User: The target is an L,D-TPase catalytic domain-containing protein from Verrucomicrobiota.

Target sequence: MIKINRRQQKAFFYKGGQLVGVSKISSGDEDHDTPPGAYKISEKSKDHRSSLYGVFKDAAGNTIDDDVDIRLKKIPAGATFVRAPMPNFMRFNGGVGMHTGYLPGYAASHGCVRMPHHMSTKFFENVQVGTPVIVE

Starting minibinder: MPKLKKGMVPVLVKDENGISNWFLVKKSEVKKLAKRGGSPVKVKKELSKEEKEEFEKLLKEFFDWLEKQ

Predicted complex (target, then binder):
């Protein structure tokens, strides 16, 4: 099982009657809450990409908009939407899951739980579909 | 106070961004940690007094929470 503590910004992994690891995290900000509840891992994807968030790049590969929600912005003429990478994605609640990401020291995501890569790798290697996830 | 299973040790693992996290691993597996996850990490086996106290606090808080579930 995994416990996510939003107040402490920590995730605890417990398996086989022992604690496996404790990770610093960055969960959803005030506008994009990581909802509390009892969930289960529904899928795992090593090289997942967001269906909603990413960047626009021009034909030369320059980033022209670095904060895109594709539901709210049209792709500019000649630009490409490049979906945000989510390495070691572990889905537990619809579009919300755990994955590798930047940790600024506080809750700053669009709802997903960001982890350092060495921790998301440890969790990814040890979770299975059906693993309980408790968010508090 | 809860105790770790036989042969398990806490290690502090620091990534290239300076972020430190806890692994609980078998003593025999400690050498393998440096290359895990495709990125270089630094493994600290000799924990300071403060680090040992922090780990014990995390362990106690987690198992106290677990007993209430």

Advisor: All structures and changes in binding described here are computed predictions, not measurements.

User: With the starting binder as the baseline, what do W22F, E46K and L58A do?

Advisor: The predicted effect is strongly negative. In the baseline, binder W22 pairs its backbone with target V22 and rests against it, binder L58 touches target K10 and F12, and binder E46 has no lasting contact. The variant cannot be placed reliably on the target. Smaller side chains at 22 and 58 may bury too little surface, but no single mutation can be blamed.

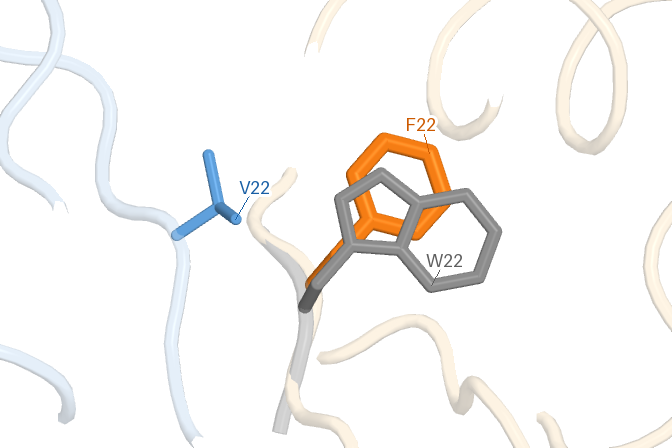
W22F beside target V22, with the old side chain in gray, the new one in orange and target residues in blue. Throughout, dashed lines are the polar contacts of just the one model drawn; the text goes by what most predictions agree on, which may be fewer bonds.

User: What about S20G, W22F and W65F?

Advisor: This design ranks far worse. Binder S20 normally makes a backbone hydrogen bond to target K24, while W65, on the binder's second helix, lies against target M1, K3, I134 and E136 and hydrogen-bonds to E136. Phenylalanine is smaller and lacks the ring NH, which might matter, but there is no dependable model of the new complex to separate the mutations.

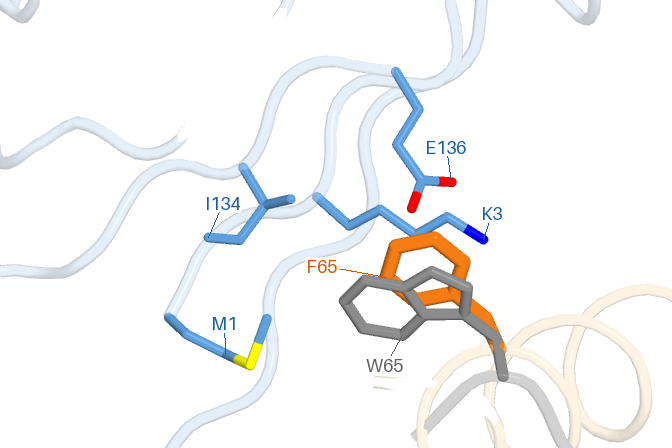
W65F, overlaid on the baseline pose, with target M1, K3, I134 and E136.

User: And N21Y alone?

Advisor: It is predicted to diminish binding sharply. N21, on the binder's second strand, fits against target S23 and M119 and hydrogen-bonds to the backbone of target K24. With tyrosine, the binding position becomes uncertain. A bulky ring probably cannot reproduce the small amide's bond in that space.

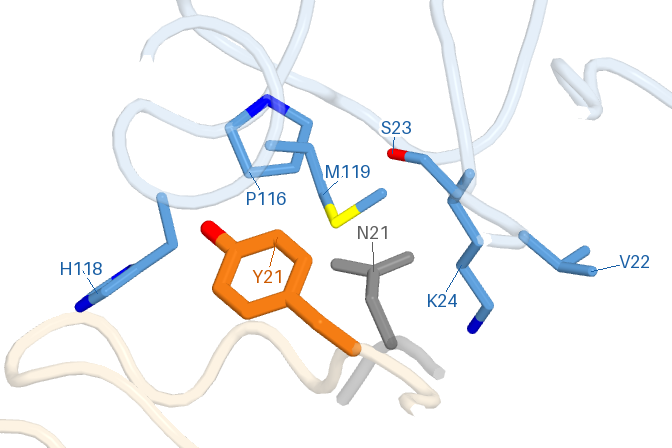
N21Y among target V22, S23, K24, P116, H118 and M119.

User: How do K5R, F23D and E61D fare?

Advisor: Together they are predicted to be very damaging. Binder K5 hydrogen-bonds to the target's G16 backbone and touches its G17 and Q18, binder F23 nestles against target H118, M119 and K122, and binder E61 grazes target Q8. No convincing arrangement emerges afterward. Putting a charge where a hydrophobic ring sits is a plausible cost, though the other mutations may contribute.

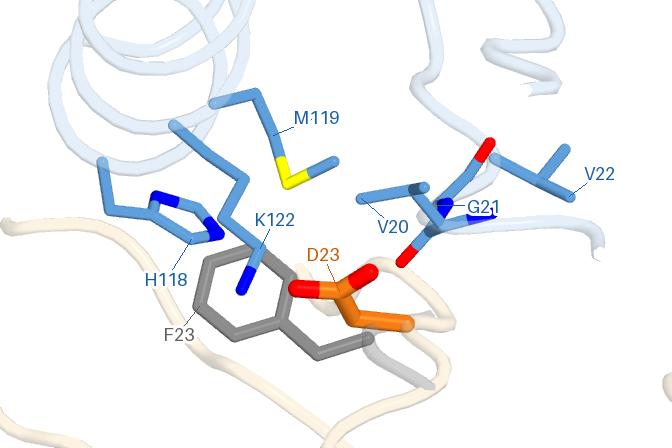
F23D, overlaid on the baseline pose, near target H118, M119 and K122.

User: What happens with R36Y, L59V and L66H?

Advisor: The design ranks worse. Unlike the arginine it replaces, Y36 on the binder's first helix settles against target H118, T121 and K122 and hydrogen-bonds to target E125. Binder residue 59 still only brushes target L19, and residue 66 moves from target Y14 to target M1.

Elsewhere, binder N21 and L24 gain contacts with target H118 and Q18, respectively, while binder M8, S20 and F62 lose theirs with target Q18, K24 and K3. The losses apparently outweigh the gains.

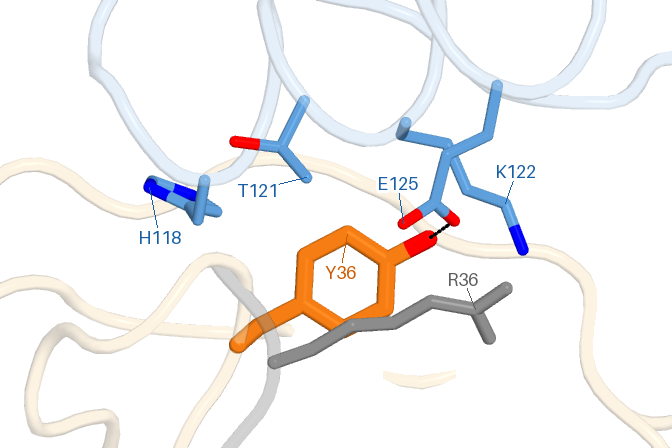
R36Y with target H118, T121, K122 and E125.

User: What does F62I do by itself?

Advisor: Its predicted effect is severely negative. F62 reaches from the binder's second helix to target K3, F12, Y14 and L19, and the isoleucine variant has no trustworthy placement. This largely aromatic and hydrophobic patch seems to need a broad ring, covering more than a shorter, branched side chain can.

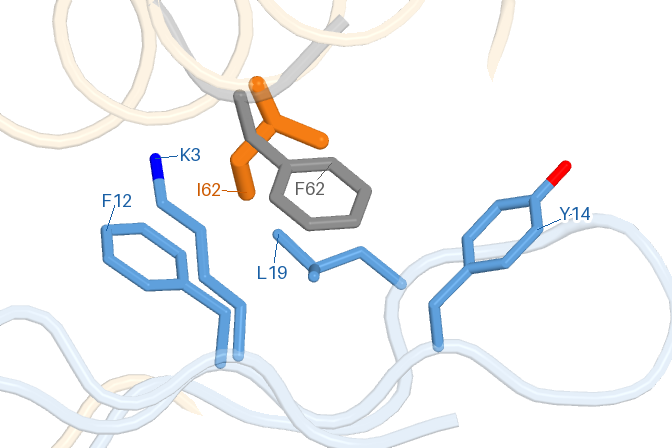
F62I, overlaid on the baseline pose, with target K3, F12, Y14 and L19.

User: And its neighbor, E61R?

Advisor: That ranks far worse. Binder E61 only skims target Q8, yet with arginine the complex is no longer modelled reliably. The charge reversal may matter, but the contacts do not explain so large an effect.

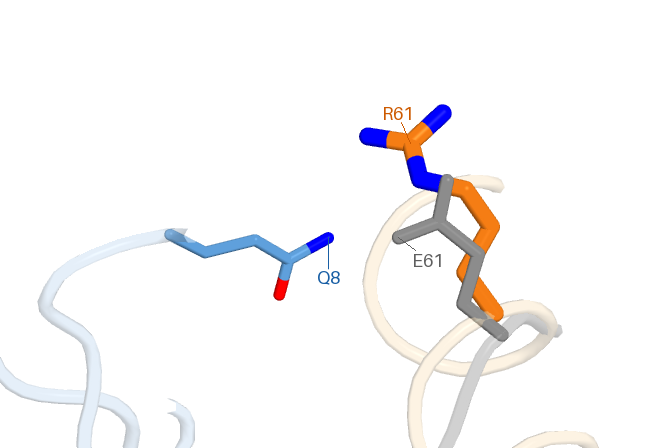
E61R, overlaid on the baseline pose, beside target Q8.

User: What comes of W22M, F23Y and L58F?

Advisor: They are predicted to diminish binding greatly. The original residues meet the target at V22, at the H118, M119 and K122 patch, and at K10 and F12, respectively. Where their replacements sit is unclear, and this design alone cannot show which mutation is responsible.

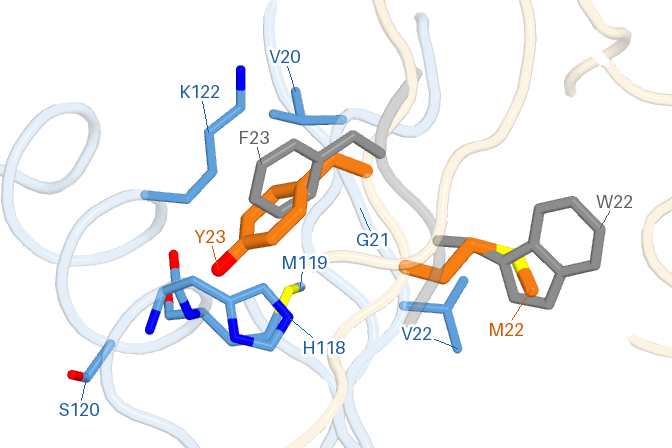
F23Y and W22M, overlaid on the baseline pose, near target V22, H118, M119 and K122.

User: What if F23Y is the only mutation?

Advisor: It is predicted to be highly damaging. Just a hydroxyl is added to the ring that faces target H118, M119 and K122, yet the binder loses its well-defined position. The site may have no room or hydrogen-bond partner for a polar tip. This could also be enough to account for the previous design.

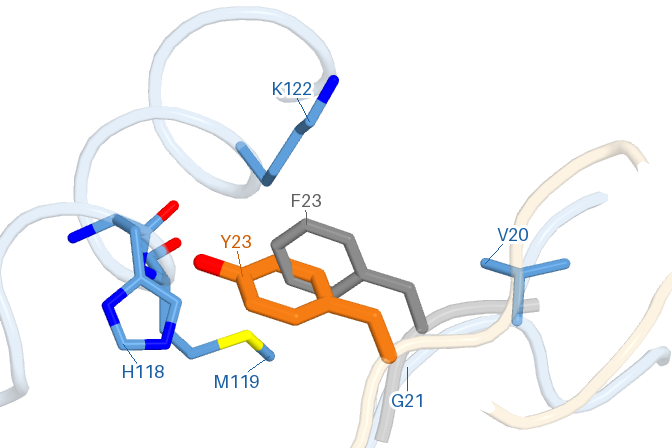
F23Y with target V20, G21, H118, M119 and K122.

User: How does L24V compare?

Advisor: It ranks better, and replaces the starting binder as the baseline. Like leucine, binder V24 rests on target L19 and V20 and pairs its backbone with V20, so the contacts do not explain the gain. Valine's branching next to the backbone favors strands, and it may steady the binder's second strand.

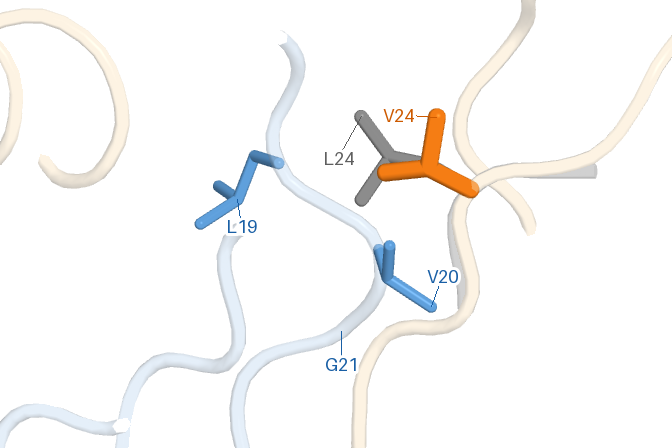
L24V beside target L19, V20 and G21.

User: On that baseline, what do K5L and N21Y do?

Advisor: The predicted effect is heavily negative. Leucine lacks the amine of binder K5, which bonds to the target's G16 backbone, and tyrosine removes the amide that bonds to the target's K24 backbone. The new contacts cannot be read with confidence. Since N21Y alone already ranks far worse, this says little about K5L.

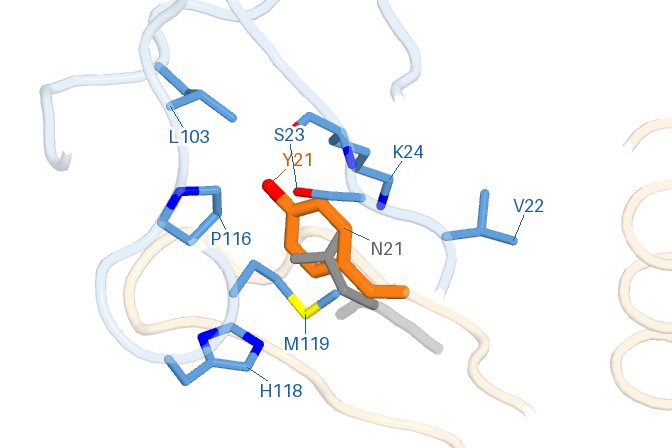
N21Y, overlaid on the baseline pose, near target S23, K24, L103, H118 and M119.

User: What about M8I, V13F and F62I?

Advisor: This combination ranks much worse. On the binder's first strand, M8 touches target Q18, and V13 leans on target H118 and makes a backbone hydrogen bond to it. The variant finds no clear seat on the target. Losing the binder's F62 ring could suffice, as it does alone, so the other mutations remain hard to judge.

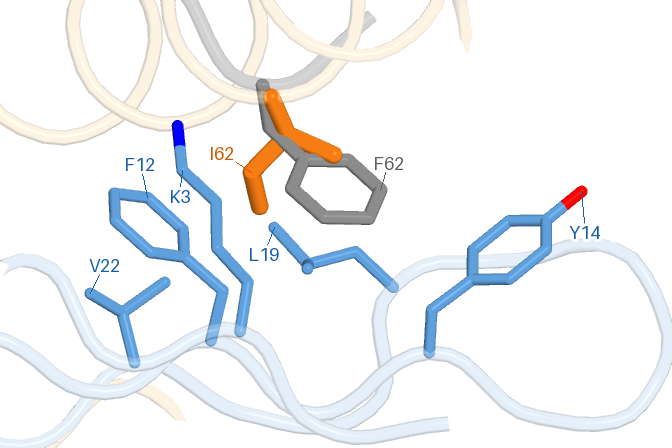
F62I, overlaid on the baseline pose, with target K3, F12, Y14, L19 and V22.

User: And S20G with G37L?

Advisor: The pair is predicted to be tolerated, with about the same rank, and the baseline stays. Binder residue 20 goes from a backbone hydrogen bond with target K24 to a faint touch, while binder L37 just reaches target H118, where glycine has no stable contact. A baseline hydrogen bond between binder E61 and target Q8 also disappears. The effects may be small or may cancel.

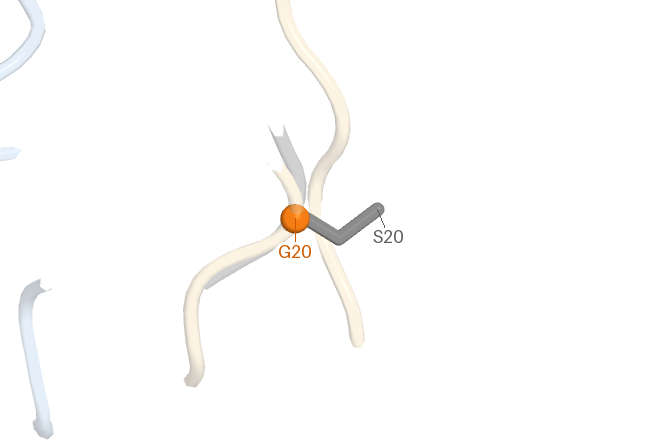
S20G, with no target residue near enough to be drawn.

User: What is the result of F23N and E61G?

Advisor: Binding is predicted to diminish steeply. Binder N23 hydrogen-bonds to target K122 but gives up the ring's packing against target H118, M119 and K122, and binder G61 loses the bond to target Q8. The binder shifts, its D15 leaving target H118 and its L58 leaving target K10. A polar bond seems a poor substitute for hydrophobic packing, though glycine may also loosen the helix.

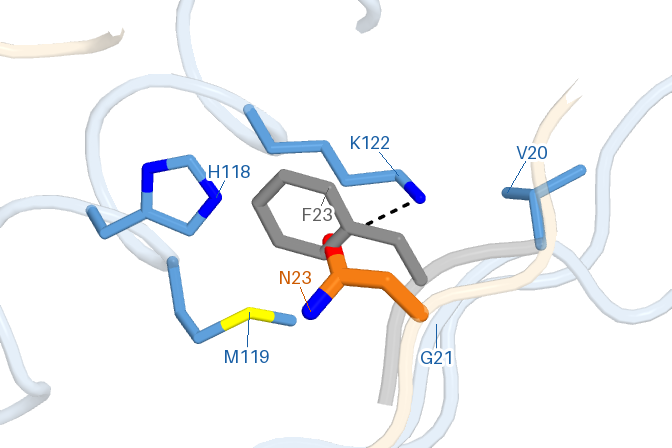
F23N with target V20, G21, H118, M119 and K122.

User: How do S39L and F63Y fare?

Advisor: They are predicted to boost binding, and both join L24V in the baseline. Binder Y63 keeps the ring contact with target Y14 and adds a hydrogen bond to the target's L19 backbone, so here a hydroxyl appears to find a partner. In a binder loop, L39 reaches target T121, whereas serine has no consistent contact. Binder R36 also gains a salt bridge with target E125. Neither mutation can take the credit alone.

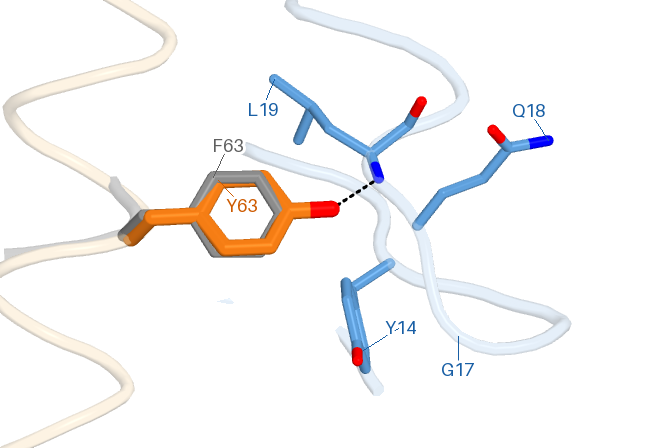
F63Y with target Y14, G17, Q18 and L19.

User: What do F23L, R36E and G37L do?

Advisor: The set is predicted to be advantageous and becomes the baseline. Binder L23 stays against target M119 and K122 but lets go of H118. Binder E36 forms a salt bridge with target K122 in place of arginine's with target E125, and binder L37 lightly meets target H118 and K122.

The binder also loses V13's backbone bond and V41's contact with target H118, along with W22's packing against target V22. Leucine plausibly preserves the nonpolar character that aspartate, asparagine and tyrosine compromise at 23, while glutamate complements the lysine, but their shares are not separable.

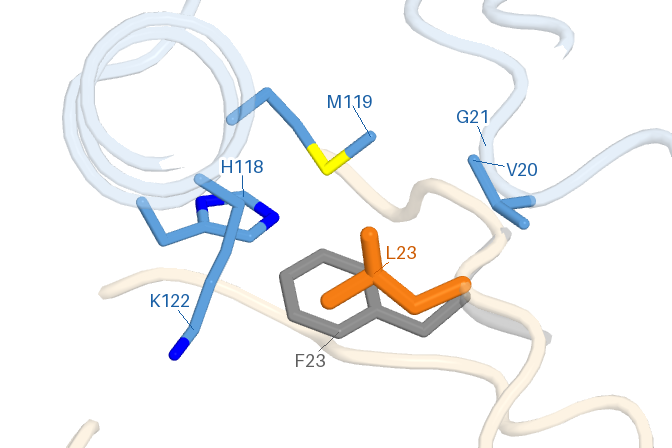
F23L with target V20, G21, H118, M119 and K122.

User: Which design is best overall?

Advisor: The one carrying F23L, L24V, R36E, G37L, S39L and F63Y. It ranks far better than the start, and its interface is predicted with confidence.

Final sequence: MPKLKKGMVPVLVKDENGISNWLVVKKSEVKKLAKELGLPVKVKKELSKEEKEEFEKLLKEFYDWLEKQ

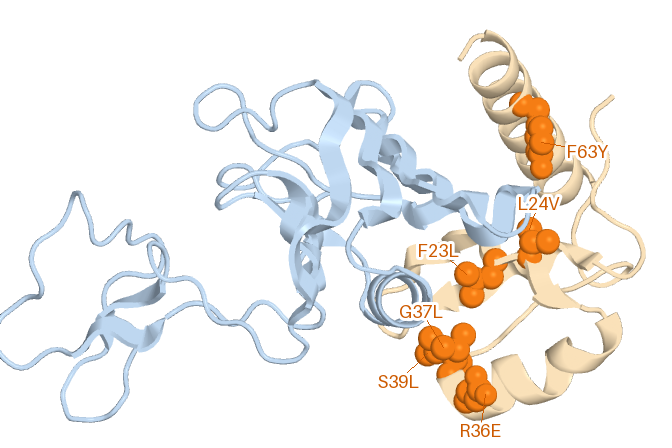
The whole final complex, with the target in pale blue, the binder in pale orange and side chains that differ from the start as orange spheres.

User: What does this target want from a binder?

Advisor: The predictions favor a binder strand whose backbone at positions 20, 22 and 24 bonds to target K24, V22 and V20. Along it, they prefer the small amide of N21, a nonpolar phenylalanine or leucine at 23 against target M119 and K122, and valine over leucine at 24.

They also favor a helix with large hydrophobic side chains on the target's strands: binder L58 on target K10 and F12, binder F62 on the patch around target F12 and Y14, and binder W65 by target I134 and E136. Tyrosine at binder position 63, glutamate at 36 facing target K122, and leucines at 37 and 39 near target H118 are supported only in combination.

The clearest things to avoid in the binder are tyrosine at 21 or 23, isoleucine at 62 and arginine at 61. Designs with aspartate or asparagine at 23, or smaller side chains at 22, 58 or 65, also rank far worse, although each carries other mutations.